A binder has to persuade a protein surface to give up its water, covering nonpolar groups without stranding charges or hydrogen-bonding partners. Here that surface belongs to a ricin B lectin domain-containing protein from Burkholderia, and the candidate is an 85-residue minibinder.

Target sequence: MTAGLQAWDATGNLVFDATTRCGRVITLQRIAGGSGTFQDWRFTQGQPFACFHPDSVPWGGPNVYPNISYSGDTISFSYPAGNAMPGYLMMGVY

Starting binder: GKKKIVKSELFVMEDGKERRYYLGLSEMVKKYRKEKKGKVSNEEIKSFIVKSWVEFLEKKGYSKELIMQISDMLIEVVDKYLKNN

Backbone model:
Amino acid sequence: MTAGLQAWDATGNLVFDATTRCGRVITLQRIAGGSGTFQDWRFTQGQPFACFHPDSVPWGGPNVYPNISYSGDTISFSYPAGNAMPGYLMMGVY
Amino acid sequence: GKKKIVKSELFVMEDGKERRYYLGLSEMVKKYRKEKKGKVSNEEIKSFIVKSWVEFLEKKGYSKELIMQISDMLIEVVDKYLKNN
Repeated sequence: MTAGLQAWDATGNLVFDATTRCGRVITLQRIAGGSGTFQDWRFTQGQPFACFHPDSVPWGGPNVYPNISYSGDTISFSYPAGNAMPGYLMMGVY
Repeated sequence: GKKKIVKSELFVMEDGKERRYYLGLSEMVKKYRKEKKGKVSNEEIKSFIVKSWVEFLEKKGYSKELIMQISDMLIEVVDKYLKNN
């Protein structure tokens, strides 16, 4: 099952275009700064994905988001220098 | 220059059949601001729109996994709408 979201401007130009596939969430992990890895053999069962969901937008708060990378059965995150935005990393395959 | 969003659609492919839902972002933002009668943050408006659509999609019987991915797209398009409009 696939979903997508599209948006257009007044001229009819497509200015937002996103598509998902019906995927399987394998794990949901809390991250709040620094760097780290999540190794799971199930990440090889399809195309791995990760989606970061920040807790909230705190007042005068964190201004950096985690960078995500993929290698084999491992999903990695690394925050740039700055105030890290805490939240949940949803990881799975599609 | 920035392009204003005037039309937004969510589509779902089920068994080779496409279903489309108009988001009505302009109408939802106007309604929420009017009902609150004061200054509301973009974050509050975003939460209202996303929650409303998540509840609708849950009632339609879509899987939690698909709805979570759709909610991520909804967050992004609402952010773009509020920034550009």

Every structure and outcome below is a prediction, with no measured affinity behind it. Each mutant is made from the running best and compared with it, and all changes are in the binder.

Would the E14Y, M68I mutant outcompete the starting design for the target? No, it is predicted to lose. Position 14 lies in the first strand and 68 in the third helix. Neither design settles into a reliable pose, so contacts cannot explain the difference.

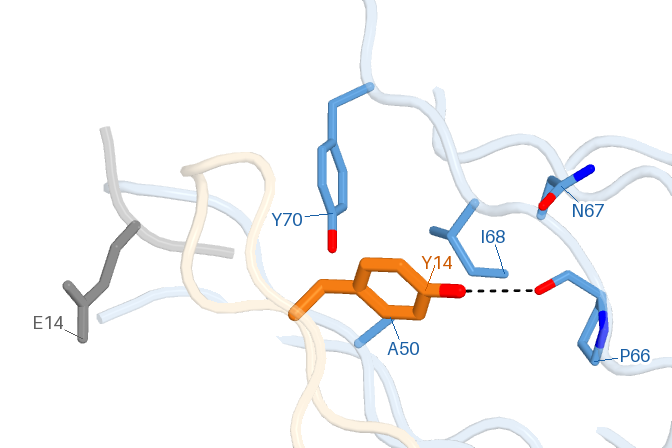
E14Y, with the old binder overlaid on the new pose, shows the old side chain in gray, the new in orange, and target A50, P66, N67, I68 and Y70 in blue. The close-ups each come from a single predicted structure, whose polar contacts are dashed; the description keeps to bonds found in a majority of the models.

Would D72M with E76Q make binding worse or better? Far better, in the model. A credible pose appears, with third-helix M72 against target G23 and R24, and Q76 against target F16 and Y94. Removing two acids probably makes this helix face cheaper to bury, though their shares cannot be separated. This becomes the running best.

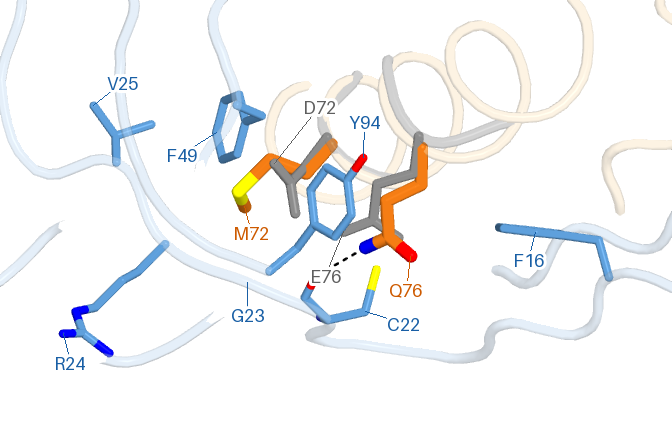
D72M and E76Q, with the old binder overlaid, near target F16, G23, R24 and Y94.

Could K3H with M73Y give a tighter hold? Yes, a tighter hold is predicted. Loop residue 3 gives up a salt bridge to target D9 and contact with target V15. In the third helix, Y73 keeps methionine's contacts with target G4, L5 and A18 while trading A3 for C22. A flat ring may cover these small residues well enough to offset the lost bridge. Both changes carry forward.

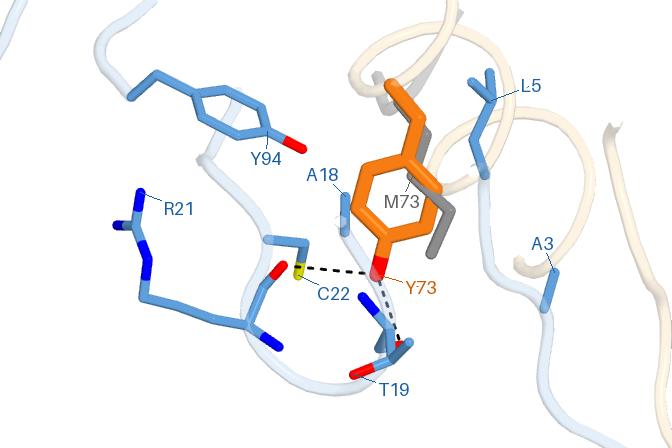
M73Y beside target A3, L5, A18 and C22.

Would dropping V12K with Y73W from the panel mean missing a better binder? No, predicted binding declines sharply. Strand residue 12 leaves target M1, and W73 meets target A7 and F16 instead of tyrosine's patch. Binder V6 also loses its backbone hydrogen bond to target W8. The larger ring may fit poorly, disturbing the strand pairing.

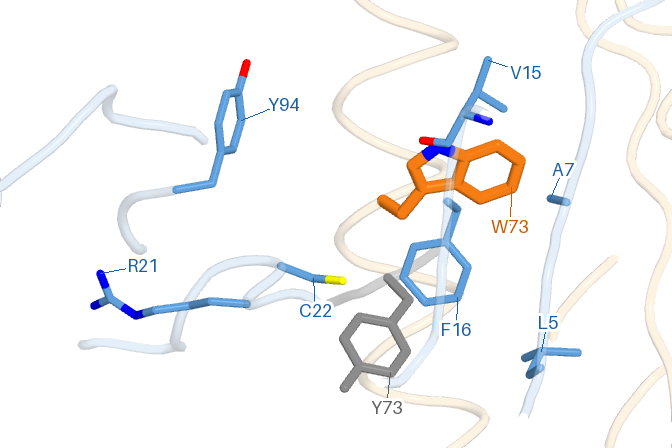
Y73W near target L5, A7 and F16.

Is E35L with E43A beneficial, detrimental or neutral? Beneficial, by prediction. In the first helix, leucine rests on target W59, which glutamate only grazed. In the second, alanine retains contact with target I68. Both swaps remove a charge beside a hydrophobic group, a plausible source of the gain. This is the new running best.

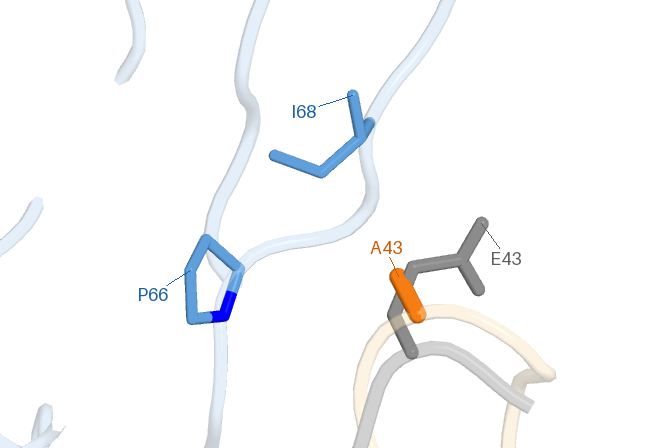
E43A beside target P66 and I68.

Where does H3K with Y73I stand relative to the running best? Behind it in predicted binding. The restored lysine touches target V15 without recovering its salt bridge. I73 keeps target L5 and gains F16, but leaves A3, G4 and A18, which tyrosine covers in the running best. A short, branched side chain seems unable to span that patch.

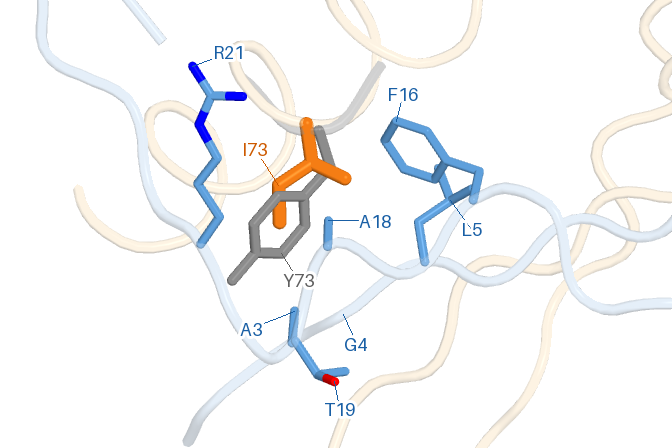
Y73I among target A3, G4, L5, F16 and A18.

Would E9A with E44M outcompete the running best? No, it is expected to lose badly. Strand residue 9 still hydrogen-bonds through its backbone to target Q6 and touches W8, while second-helix residue 44 still meets target Y65. Elsewhere, binder R20 loses its hydrogen bond to target Q6 and binder A43 leaves target I68, though other contacts form. These shifts hardly explain so large a decline.

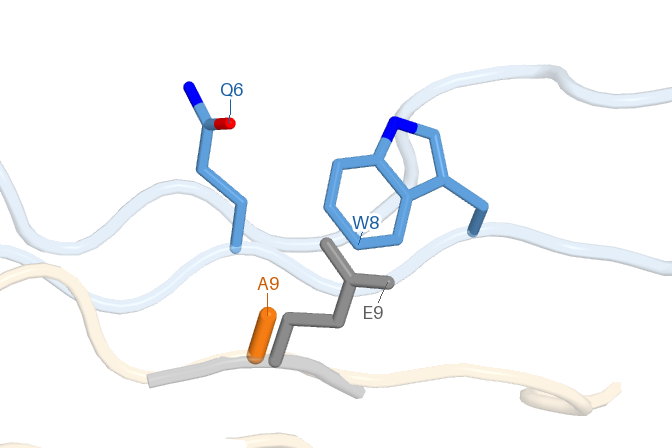
E9A beside target Q6 and W8.

Would M13S with Y73I make binding worse or better? Worse, as computed. Serine preserves the strand's backbone hydrogen bond to target T2, but I73 reaches only target L5 and A18. Binder V12 and Y62 also leave target M1. A second setback involving isoleucine strengthens the case for tyrosine, without isolating it.

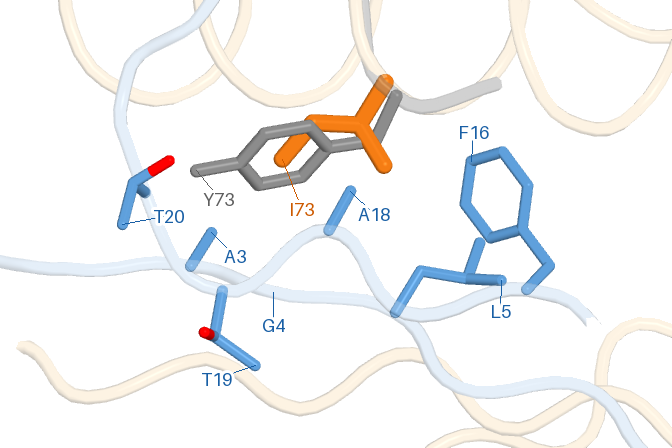
Y73I near target A3, G4, L5 and A18.

Could A43K with Y73M tighten the hold? No, the modelled hold is far looser, and no dependable pose remains. Methionine at 73 has already supported a pose, so suspicion falls more on lysine, which brings length and charge to where alanine meets target I68.

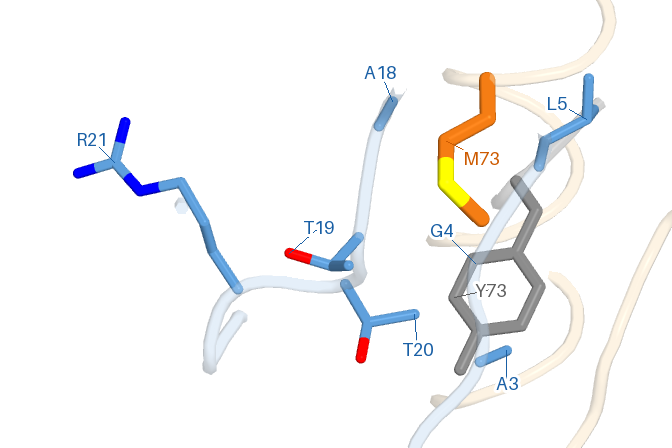
Y73M near target A3, G4, L5 and A18.

Would discarding V6I with L10Y mean missing a better binder? No, binding is expected to decline. Both lie in the first strand. I6 keeps valine's contacts with target W8, D9 and A10, and Y10 leans on target L5, which leucine only brushed. However, binder A43 loses target I68, and binder K46 loses target A50 and C51. Added bulk may shift the second helix, at a cost that new contacts do not repay.

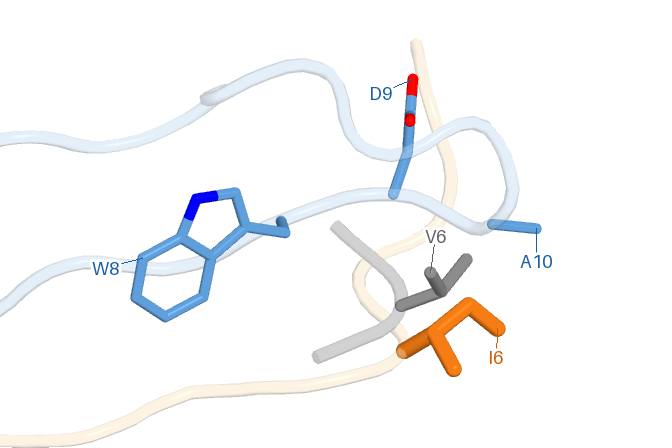
V6I beside target W8, D9 and A10.

Which label suits I5L with E9P: beneficial, detrimental or neutral? Strongly detrimental in the prediction, with no trustworthy pose. Loop residue I5 had touched target A7, and E9 had paired with target Q6. Proline lacks a backbone NH and distorts strands, making it the likelier culprit.

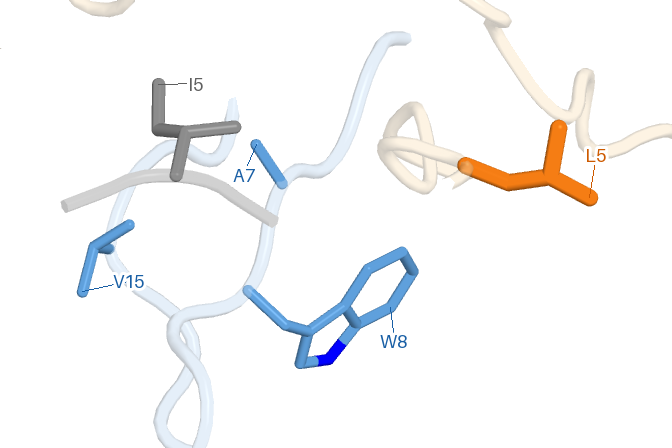
I5L, overlaid on the earlier design's pose, near target A7, W8 and V15.

Where does E14D with V77E stand against the running best? Behind, according to the model. Residue 14 still touches target M1, and third-helix residue 77 still meets target L5 and F16, but now presses a carboxylate against them. Stripping water from that charge is probably costly. Binder Y73 also loses target A3, and binder K80 loses target V15.

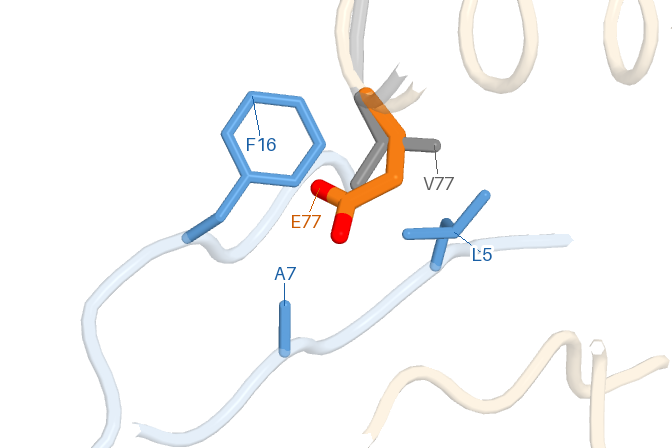
V77E beside target L5, A7 and F16.

Would L35I with K51R outcompete the running best? Plausibly not; they are predicted to be evenly matched. I35 keeps target W59 and adds G60. In the second helix, R51 keeps lysine's hydrogen bond to the target P54 backbone, adds one to D55 and reaches P58. Both changes preserve side-chain character, and the extra contacts bring no evident gain, so neither is kept.

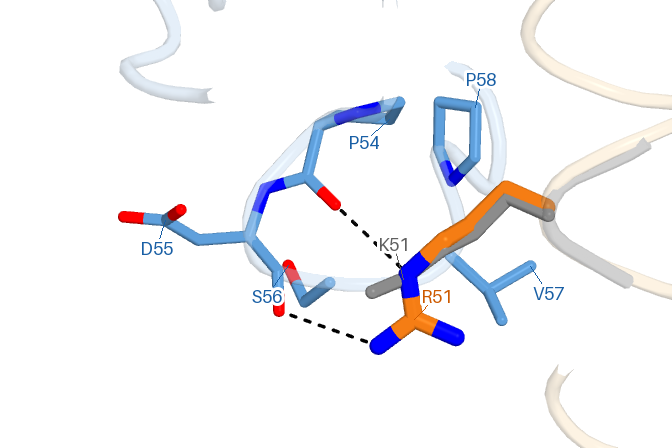
K51R along target P54, D55, S56, V57 and P58.

Would M13S with Q76K make binding worse or better? Far worse, by prediction, and the pose becomes uncertain. S13 has already proved compatible with pairing to target T2, which points toward K76. The space by target F16 and Y94 may suit neutral glutamine better than either charge.

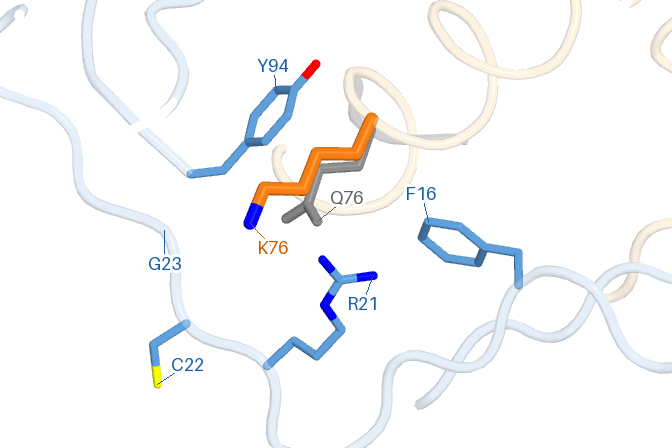
Q76K, overlaid on the earlier design's pose, near target F16, R21 and Y94.

Could V6E with Y73N give a tighter hold? No, a much looser one is predicted. E6 keeps the backbone bond to target W8 but sets an acid beside target D9, inviting repulsion. Small, polar N73 retains target L5 and A18 while uncovering A3 and G4. Either change could be responsible.

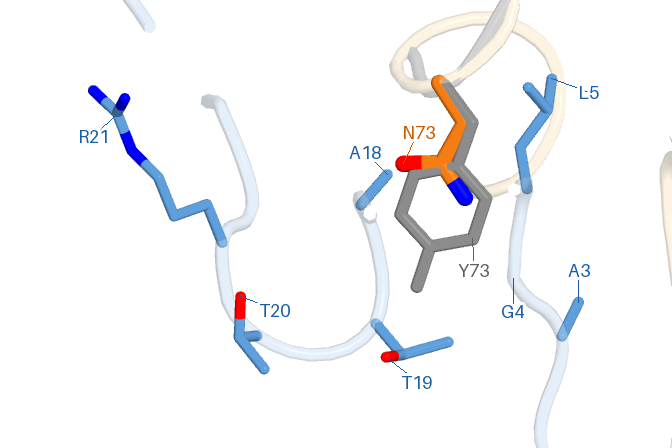
Y73N near target A3, G4, L5 and A18.

Would leaving out V12Q with M72Y mean missing a better binder? No, computed binding falls steeply and no convincing pose survives. V12 had rested on target M1, and M72 on target G23 and F49. Glutamine may be too polar for the first site, or tyrosine too rigid and bulky for the second.

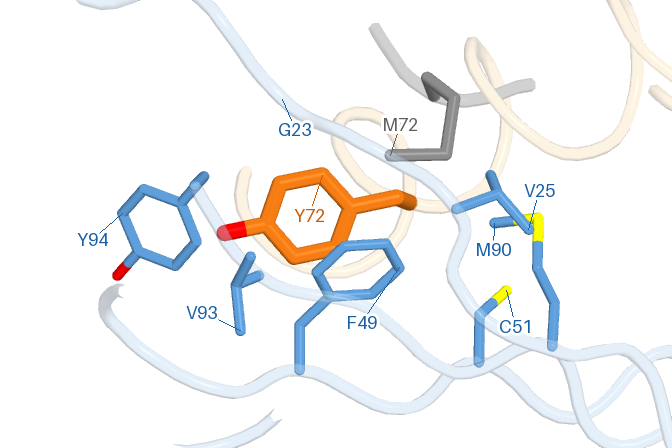
M72Y near target G23, V25, F49 and Y94.

Is I5W with E14M beneficial, detrimental or neutral? Markedly detrimental, as modelled. W5 keeps target A7 and adds V15, but M14 only skims target M1, which binder V12 and Y62 also release. Binder A43 leaves target I68. A large ring at one end of the strand may unsettle the other, though the cause is not isolated.

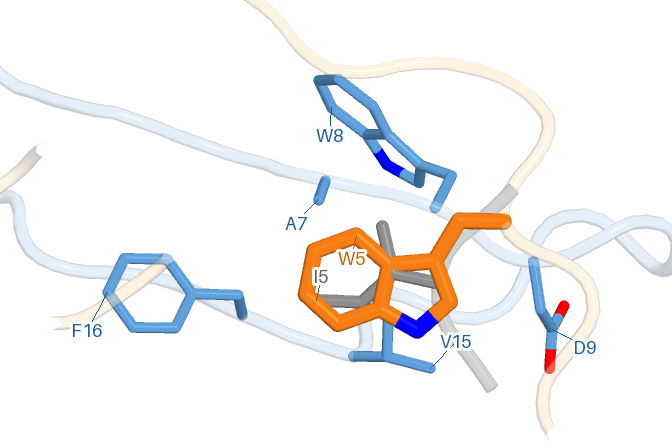
I5W beside target A7, W8 and V15.

The best design overall carries K3H, E35L, E43A, D72M, M73Y and E76Q. It has a confidently modelled interface and is predicted to bind far better than the start.

Final binder: GKHKIVKSELFVMEDGKERRYYLGLSEMVKKYRKLKKGKVSNAEIKSFIVKSWVEFLEKKGYSKELIMQISMYLIQVVDKYLKNN

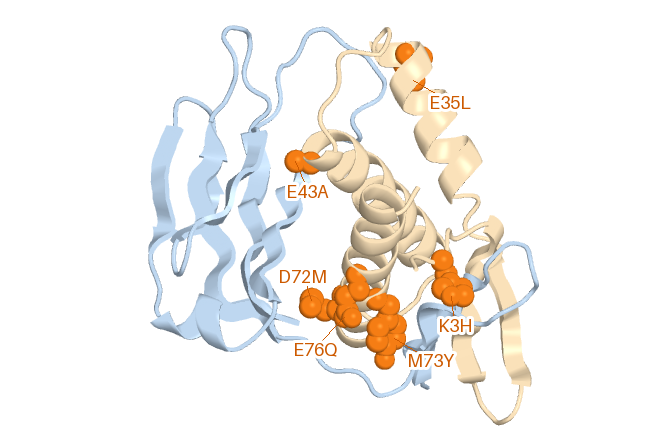
The final complex, with the target pale blue, the binder pale orange and side chains that differ from the start as orange spheres.

The predictions favor a binder that pairs a strand with the target and lays largely uncharged helix faces against it. Binder residues 6, 7, 9, 11 and 13 make backbone hydrogen bonds along target T2 to W8, while V12 covers target M1. On the third helix, the favored set is flexible M72 against target G23 and F49, aromatic Y73 across A3, G4, L5 and A18, neutral Q76 by F16 and Y94, and nonpolar V77 on L5 and F16.

On the other helices, the models favor an aliphatic residue at 35 for target W59, a small one at 43 for target I68, and lysine or arginine at 51 for the target P54 backbone. They disfavor proline in the pairing strand, an acid at 6, polar replacements at 12, charge at 43, 72, 76 or 77, and every alternative tried to Y73. Because the changes come in pairs, each single-position preference remains an inference.